Side-chain preferences of a nanobody against a bacterial YCII-related protein

A tryptophan, set in a helix among methionine, valine and leucine side chains, marked the site examined on this bacterial YCII-related domain-containing protein. Around it lay acidic residues and loops rich in glycine. Every structure and outcome described here was computed, and none rests on a measurement of affinity.

Target sequence: MPNYLLAYHGGGEPESEEAQAAVMLAWNEWLEATGEAMLDLGSPVGATMTVGSDGAVGPAPADPVSGYSIIEADDMDAALEIAKGCPVLADGGSVEVSELVDMEFDDEDDDDDEDEDEDD

Starting nanobody: QVQLQESGGGLVQAGGSLRLSCAASGHLLRILAIGWFRQAPGKEREFVGAIMRVMGYTSYADSVKDRFTISRDNAKNTVYLEMNNLKPEDTAVYYCAAKRPTPDPLENIEGYNYWGQGTQVTVSS

In silico complex, binder last:
């Protein structure tokens, strides 16, 4: 099953404690509903800098990543359906969904004889 | 499975400060939040505060929000509770707990799946 990077953009601090509690509950509910498809809850992103092709260090881009997660899904359409539920969208942010390409694509046959359990 | 270990408890005079640590290990990729709870003798365990992994949101009980701060060191998988201006009523066993995604809000003890053994904080008057 392919893996997808969810890169979050935006999603600010709520203006009140009540609004923050509602946002936190929404994240909790979405992540619970996503269930086992959520492989890595990821991390919020702090300071961002950019290294250009000339090696120069510059500031973050205009819309930097604010956090990430990794999910698995059958295909891009399924990954997008999961992402549409993300609370960052209701908070004025966005979710960038990218397929993670499997870099170890050698033809290792699906050899699942490792399920040999103890003899009876 | 997740293991949590608190440290940093002790005896302190009223008005003083302590920093508690909660070191987390095990299968952490799906842990949504680390919370702090406390239990005074003869009382029920109560919410102190929590930090969410996603977006870094924090929440505090009203009784502590101007005095306590929760922070996280991602490199060490450690959450800190910095307690300032301590009062005798803060005397309790402090527990850290880990929450997987569940329908319960962060302040609801029922939503926490893993618990540390606790560390005693005693505030003398």
């Amino acid at each position: 099953m392919p893996n997808y990077l969810l890169a979050y953009h935006g999603g600010g601090e709520p203006e009140s404690e009540e609004a923050q509690a509602a946002v936190m509950l929404a994240w909790n509910e979405w992540l619970e509903a996503t269930g086992e498809a959520m492989l890595d809850l990821g991390s919020p992103v702090g300071a961002t800098m950019t290294v250009g092709s000339d090696g120069a260090v510059g500031p973050a881009p205009a819309d930097p990543v604010s956090g990430y997660s990794i999910i698995e899904a059958d295909d891009m359409d399924a990954a997008l359906e999961i992402a549409k539920g993300c609370p960052v969208l209701a908070d004025g942010g966005s979710v960038e969904v990218s397929e993670l390409v499997d870099m170890e694509f050698d033809d290792e046959d699906d050899d699942d004889d490792e399920d040999e359990d103890e003899d009876d | 499975q997740v293991q949590l270990q608190e440290s940093g408890g002790g005896l302190v005079q009223a008005g003083g400060s302590l920093r508690l640590s909660c070191a987390a290990s095990g299968h952490l990729l799906r842990i949504l939040a680390i919370g702090w709870f406390r239990q005074a003798p003869g009382k029920e365990r109560e919410f102190v505060g929590a930090i969410m992994r996603v977006m870094g949101y924090t929440s505090y009980a009203d009784s502590v929000k101007d005095r306590f701060t929760i922070s996280r060191d991602n490199a060490k998988n450690t959450v800190y509770l910095e307690m300032n201006n301590l009062k005798p009523e803060d005397t309790a066993v402090y527990y850290c707990a880990a929450k997987r995604p569940t329908p319960d809000p962060l302040e609801n003890i029922e939503g926490y799946n893993y618990w540390g053994q606790g560390t005693q904080v005693t505030v003398s008057s």

Residues are numbered sequentially along each chain, without an antibody scheme. Initially, the binder's CDR2 covered target M24 and W27, CDR1 followed the loop around target L41, and CDR3 met target N28 and E32. Each step modified the template, meaning the best design so far.

Step 1 introduced M55->R, R100->Y, P103->E and N108->D, and predicted binding was improved. Like the methionine, binder R55 lay against target W27, but it also hydrogen-bonded to target S66 and the G10 backbone. Arginine's long stem and polar tip plausibly suited an aromatic ring bordered by hydrogen-bond acceptors, although its contribution was not isolated. Binder E103 still touched target E32, while Y100 and D108 made no stable contact. All four substitutions entered the template.

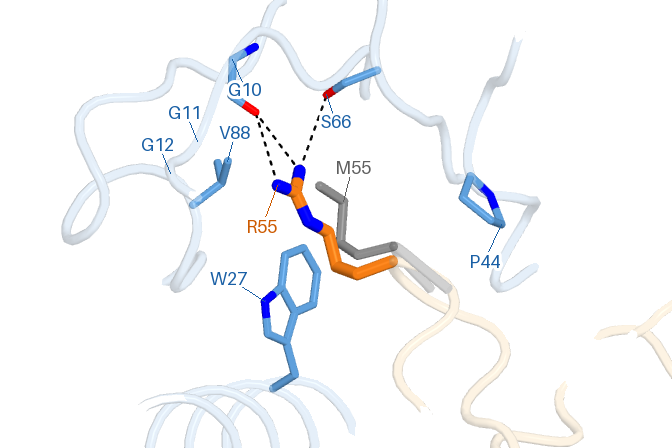
M55->R near target G10, W27 and S66, with the old side chain gray, the new one orange and target residues blue. These views use one predicted model apiece and draw its polar contacts as dashes; only those that persist from model to model count as bonds in the text.

Step 2, comprising I31->L, L32->R, R55->Q and Y57->D, was expected to reduce affinity greatly. The variant could not be placed reliably. In the template, binder Y57 rested on target P14, Q20, V23 and M24, a largely nonpolar surface that a small, charged aspartate would probably cover poorly. Glutamine also lacked the reach of binder R55.

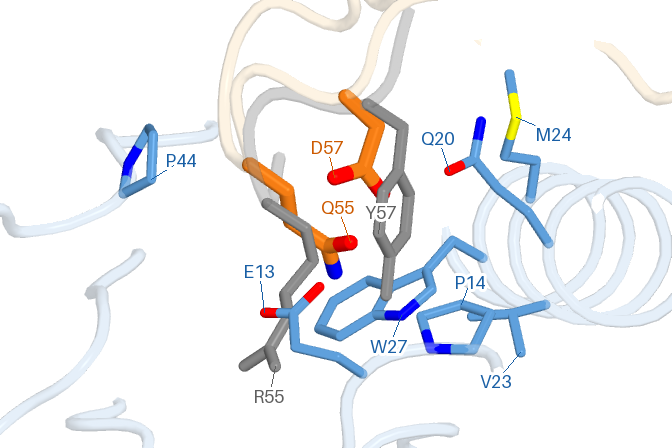
R55->Q and Y57->D, overlaid on the template's pose, near target P14, M24 and W27.

With L29->Y, R55->H, P101->K and T102->Y, step 3 was predicted to bind far more weakly. No dependable complex emerged. Histidine may have been too short to reproduce the hydrogen bonds of binder R55, but contacts in all three CDRs were at stake, including those of binder P101 with target L31 and E32.

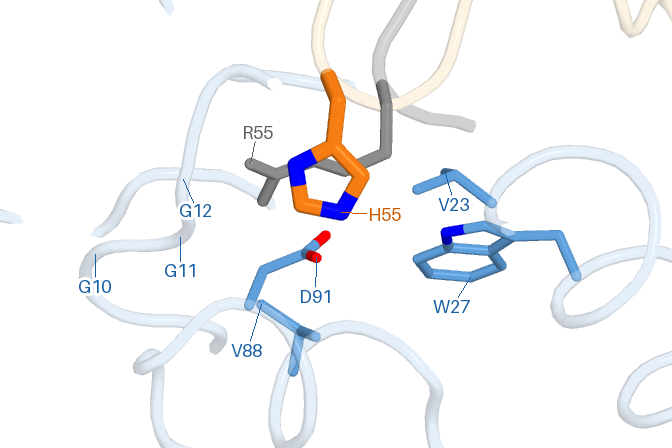
R55->H beside target G10, W27 and D91.

In step 4, G56->N, S59->D, D104->L and L106->I were predicted to diminish binding. Binder N56 and D59 made firmer contact with target P44 and M24, respectively. Binder L104 kept the backbone hydrogen bond to target N28, and I106 stayed on target M24. These contacts did not explain the decline.

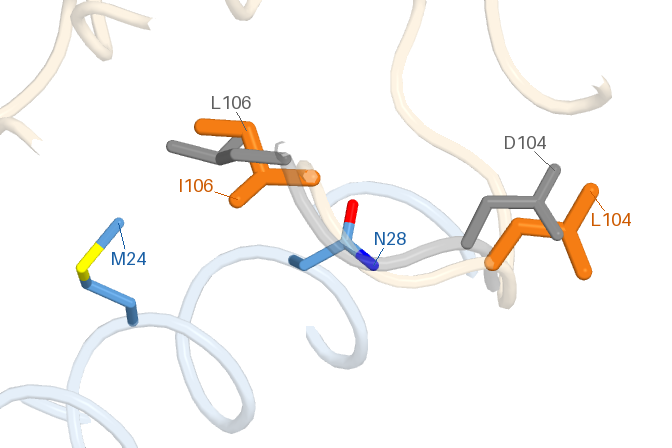
D104->L and L106->I with target M24 and N28.

Step 5 paired I31->L with R55->A, and predicted binding was sharply reduced. Binder position 31 only grazed target L41 with either side chain. Alanine at 55, however, gave up the hydrogen bonds to target G10 and S66 and scarcely reached W27, making the missing arginine the likelier cause.

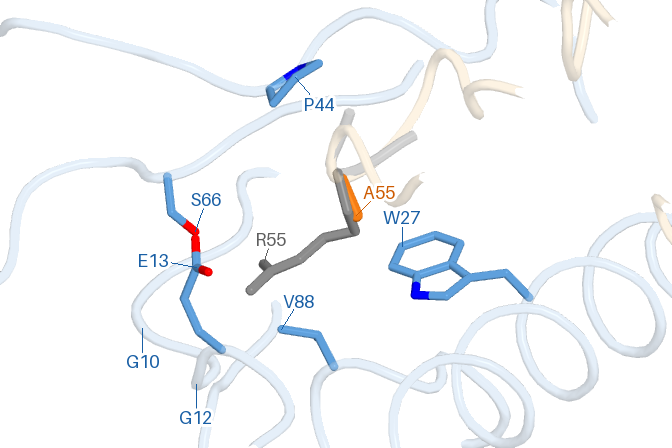
R55->A among target G10, W27, P44 and S66.

The substitutions of step 6, R30->K, P101->A, T102->A and L106->M, were predicted to be harmful. Binder R30 had hydrogen-bonded to the backbone of target G35 and M38, whereas lysine formed a salt bridge with target E36. Binder A101 lost the proline's packing against target L31 and E32, while A102 and M106 touched target N28 and M24, respectively. The salt bridge may have been insufficient compensation.

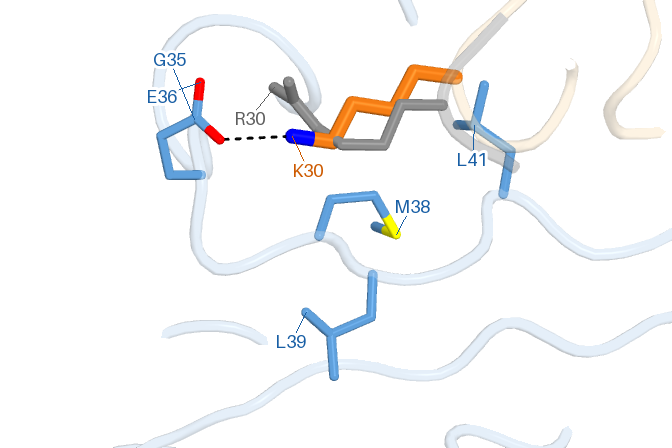
R30->K beside target G35, E36 and M38.

Step 7 combined L29->H, V54->F, R55->I and G56->I and was expected to reduce affinity severely. Its binding geometry was uncertain. Binder V54 and R55 had both leaned on target W27, so a run of bulky or branched residues might have crowded that ring, and isoleucine offered no side-chain hydrogen bonds.

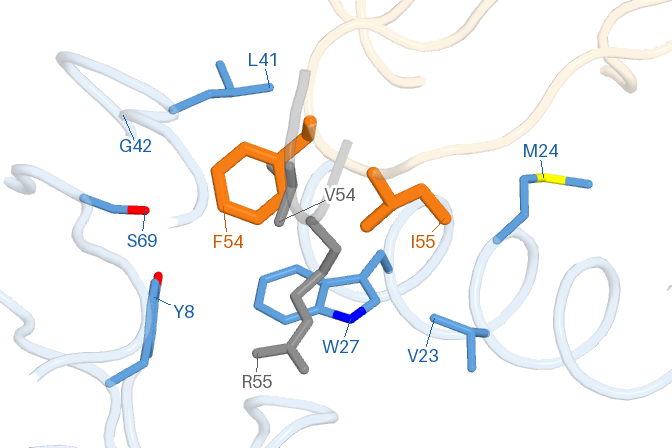
R55->I and V54->F near target M24, W27 and L41.

After L29->W, R30->Y and R55->P in step 8, predicted binding was again much reduced. No convincing placement was found. The binder had lost two arginines that bonded to target backbone, and proline could also have distorted CDR2.

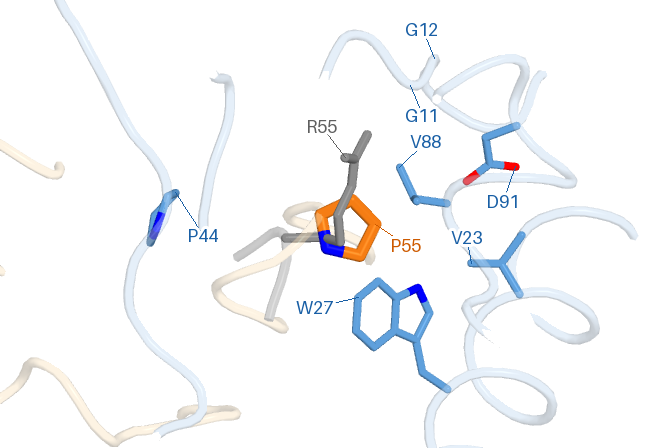
R55->P with target G11, G12 and W27.

Step 9 made T58->I and N113->D, which were expected to enhance affinity. Binder residue 58 kept its backbone hydrogen bond to target Q20, and residue 113 had no lasting contact before or after. The contacts thus left the gain unexplained. Both substitutions were carried forward.

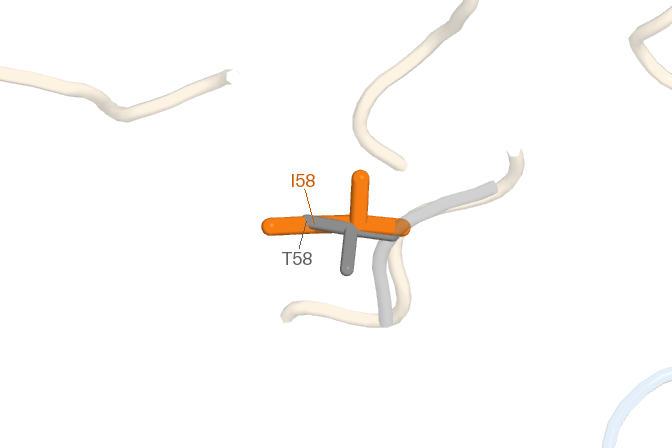
T58->I, with no target residue near enough to be drawn.

Step 10 applied L29->F, R53->K, Y57->N and the reversion I58->T, and was predicted to be very harmful. The complex could not be modelled with confidence. Binder R53 had formed a salt bridge with target D40, lain against L41 and bonded to the G42 backbone. Lysine preserved the charge but perhaps not this geometry, while asparagine lacked the broad ring of binder Y57.

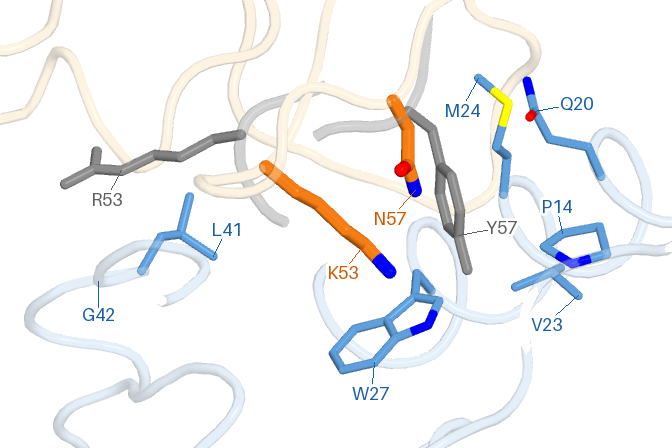
Y57->N and R53->K, superimposed on the template's pose, near target P14, M24, L41 and G42.

In step 11, L29->G, I58->T and D104->Y were predicted to diminish binding greatly. Binder G29 retained the backbone pairing with target L41 but lost leucine's contact with target D40, and its flexibility may have loosened CDR1. Binder T58 still bonded to target Q20. Position 104 lost its hydrogen bond to target N28, and binder M52 ceased to pack against target W27 and N28.

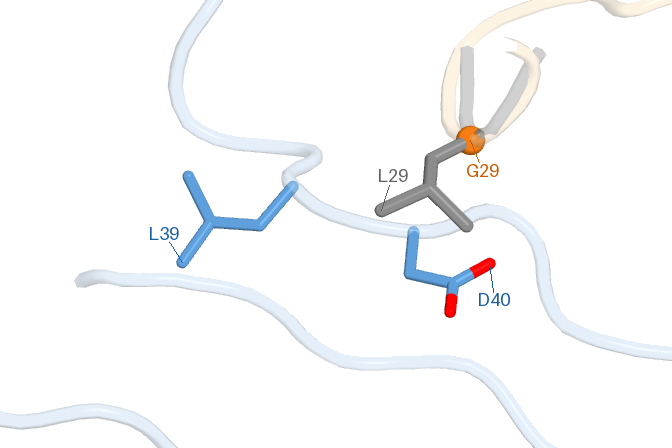
L29->G beside target L39 and D40.

The step 12 variant, carrying R55->K, T102->I, D104->Q and P105->R, was predicted to bind much more weakly. Binder K55 lay on target W27 without bonding to G10 or S66, suggesting that positive charge alone could not replace arginine. Binder residues 102 and 104 kept their backbone bonds to target N28, although removing the neighbouring proline may have made CDR3 less rigid.

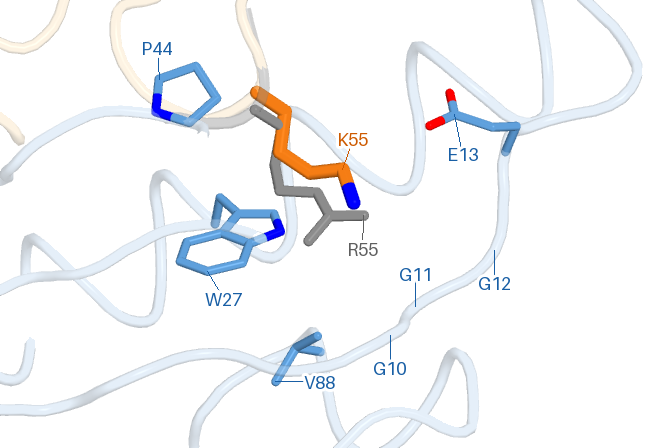
R55->K near target G10, G12 and W27.

Step 13 brought together L29->F, Y57->N, T102->V and L106->F, and predicted binding was steeply reduced. Without a trustworthy pose, the cause remained open. Binder Y57 and L106 had both touched target M24, so shrinking one and enlarging the other may have spoiled the fit around it.

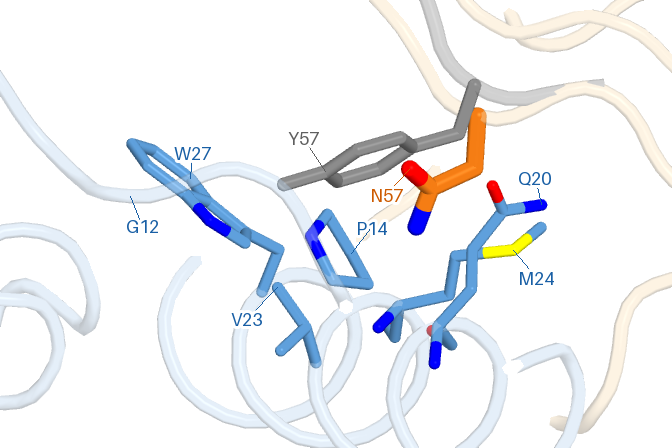
Y57->N, placed on the template's pose, with target P14, Q20, V23 and M24.

For step 14, L29->G, I58->T and T102->S were expected to reduce affinity. All three positions kept their backbone hydrogen bonds, while binder R55 switched from the backbone of target G10 to that of G12. As in step 11, binder residue 29 no longer packed against target D40, but this loss could not be separated from the reversal at 58.

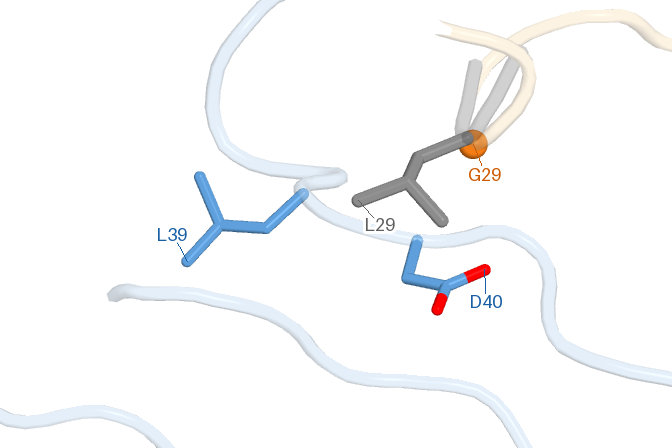
L29->G next to target L39 and D40.

Step 15 introduced R53->F, Y57->L and L106->W and was predicted to be strongly harmful. Binder L57 and W106 kept their predecessors' partners. Binder F53, by contrast, lost the interactions with target D40, L41 and G42 and merely brushed S43 and P44. This seemed the likeliest cost, and a new salt bridge from binder R55 to target D91 did not rescue the variant.

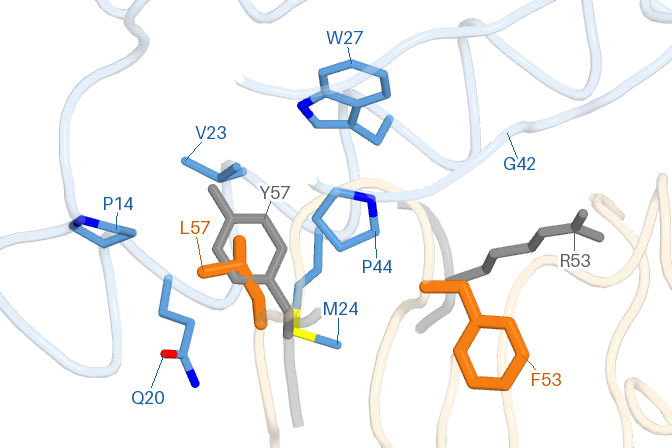
Y57->L and R53->F near target P14, M24, G42 and P44.

With I31->K, L32->E, Y57->M and L106->T, step 16 was predicted to bind far more weakly. The model gave no reliable arrangement. Charges had replaced nonpolar binder residues bordering target L41, and both substitutions facing target M24 offered smaller side chains, so poorer hydrophobic packing was a reasonable inference.

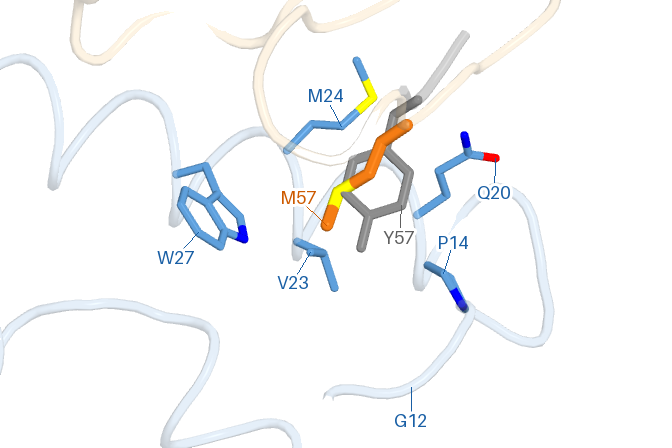
Y57->M with target P14, Q20, V23 and M24.

In step 17, T102->S, D104->Y and L106->V were predicted to boost binding. Binder S102 and Y104 preserved the backbone bonds to target N28, and V106 remained on target M24. Binder R30 gained packing against target L41, as did binder L32 against target N28. Since S102 and Y104 had each appeared in unfavourable variants, their value probably depended on the accompanying substitutions. All three joined the template.

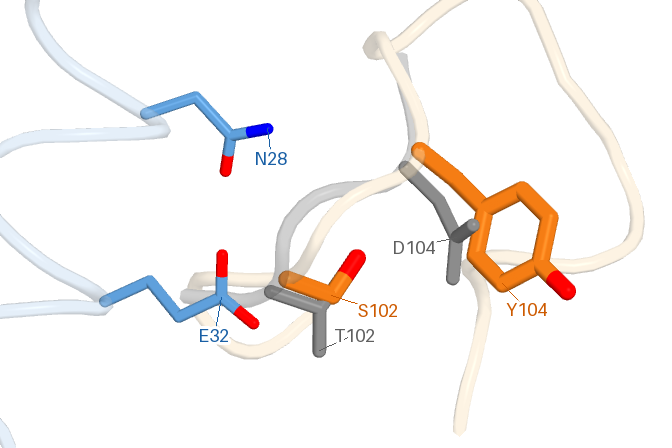
T102->S and D104->Y beside target N28 and E32.

Step 18 paired L29->Q with R55->K, and predicted binding was reduced. Binder Q29 maintained the contacts with target D40 and L41. Binder K55 lost the packing on target W27 and the bonds to G10 and S66, only skimming the nearby loops, which again pointed to a preference for arginine.

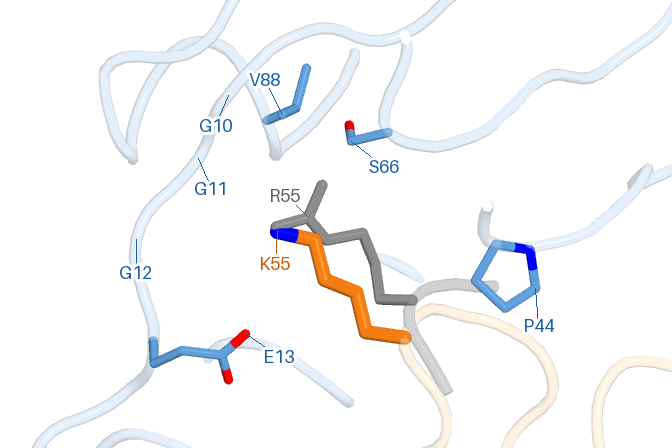
R55->K among target G10, E13, P44 and S66.

The best design overall came from step 17 and carried M55->R, T58->I, R100->Y, T102->S, P103->E, D104->Y, L106->V, N108->D and N113->D. It was predicted to bind much more tightly than the starting nanobody, with an interface modelled at moderate confidence.

Final sequence: QVQLQESGGGLVQAGGSLRLSCAASGHLLRILAIGWFRQAPGKEREFVGAIMRVRGYISYADSVKDRFTISRDNAKNTVYLEMNNLKPEDTAVYYCAAKYPSEYPVEDIEGYDYWGQGTQVTVSS

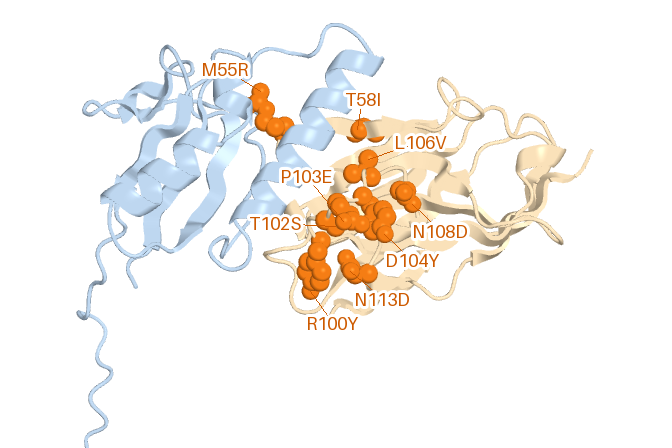
The final complex, with the target pale blue, the binder pale orange and side chains differing from the start as orange spheres.

Taken together, the predictions favoured a binder anchored by CDR2. They preferred arginine at 55 to lie on target W27 and bond to G10 and S66, arginine at 53 to engage target D40 and G42, and tyrosine at 57 to cover target P14, Q20, V23 and M24. In CDR1, they favoured leucine at 29 against target D40 and arginine at 30 for the backbone of target G35 and M38. Isoleucine at binder position 58 and aspartate at 113 were favoured as a pair, for no evident structural reason.

CDR3 appeared more adaptable, since it held target N28 through backbone bonds and accommodated serine at 102 and tyrosine at 104, with a compact valine at 106 against target M24. Because substitutions always came in groups, these assignments remained inferences. The predictions argued most consistently against replacing binder R55, even with lysine, and against giving up binder L29, R53 or the aromatic ring of Y57.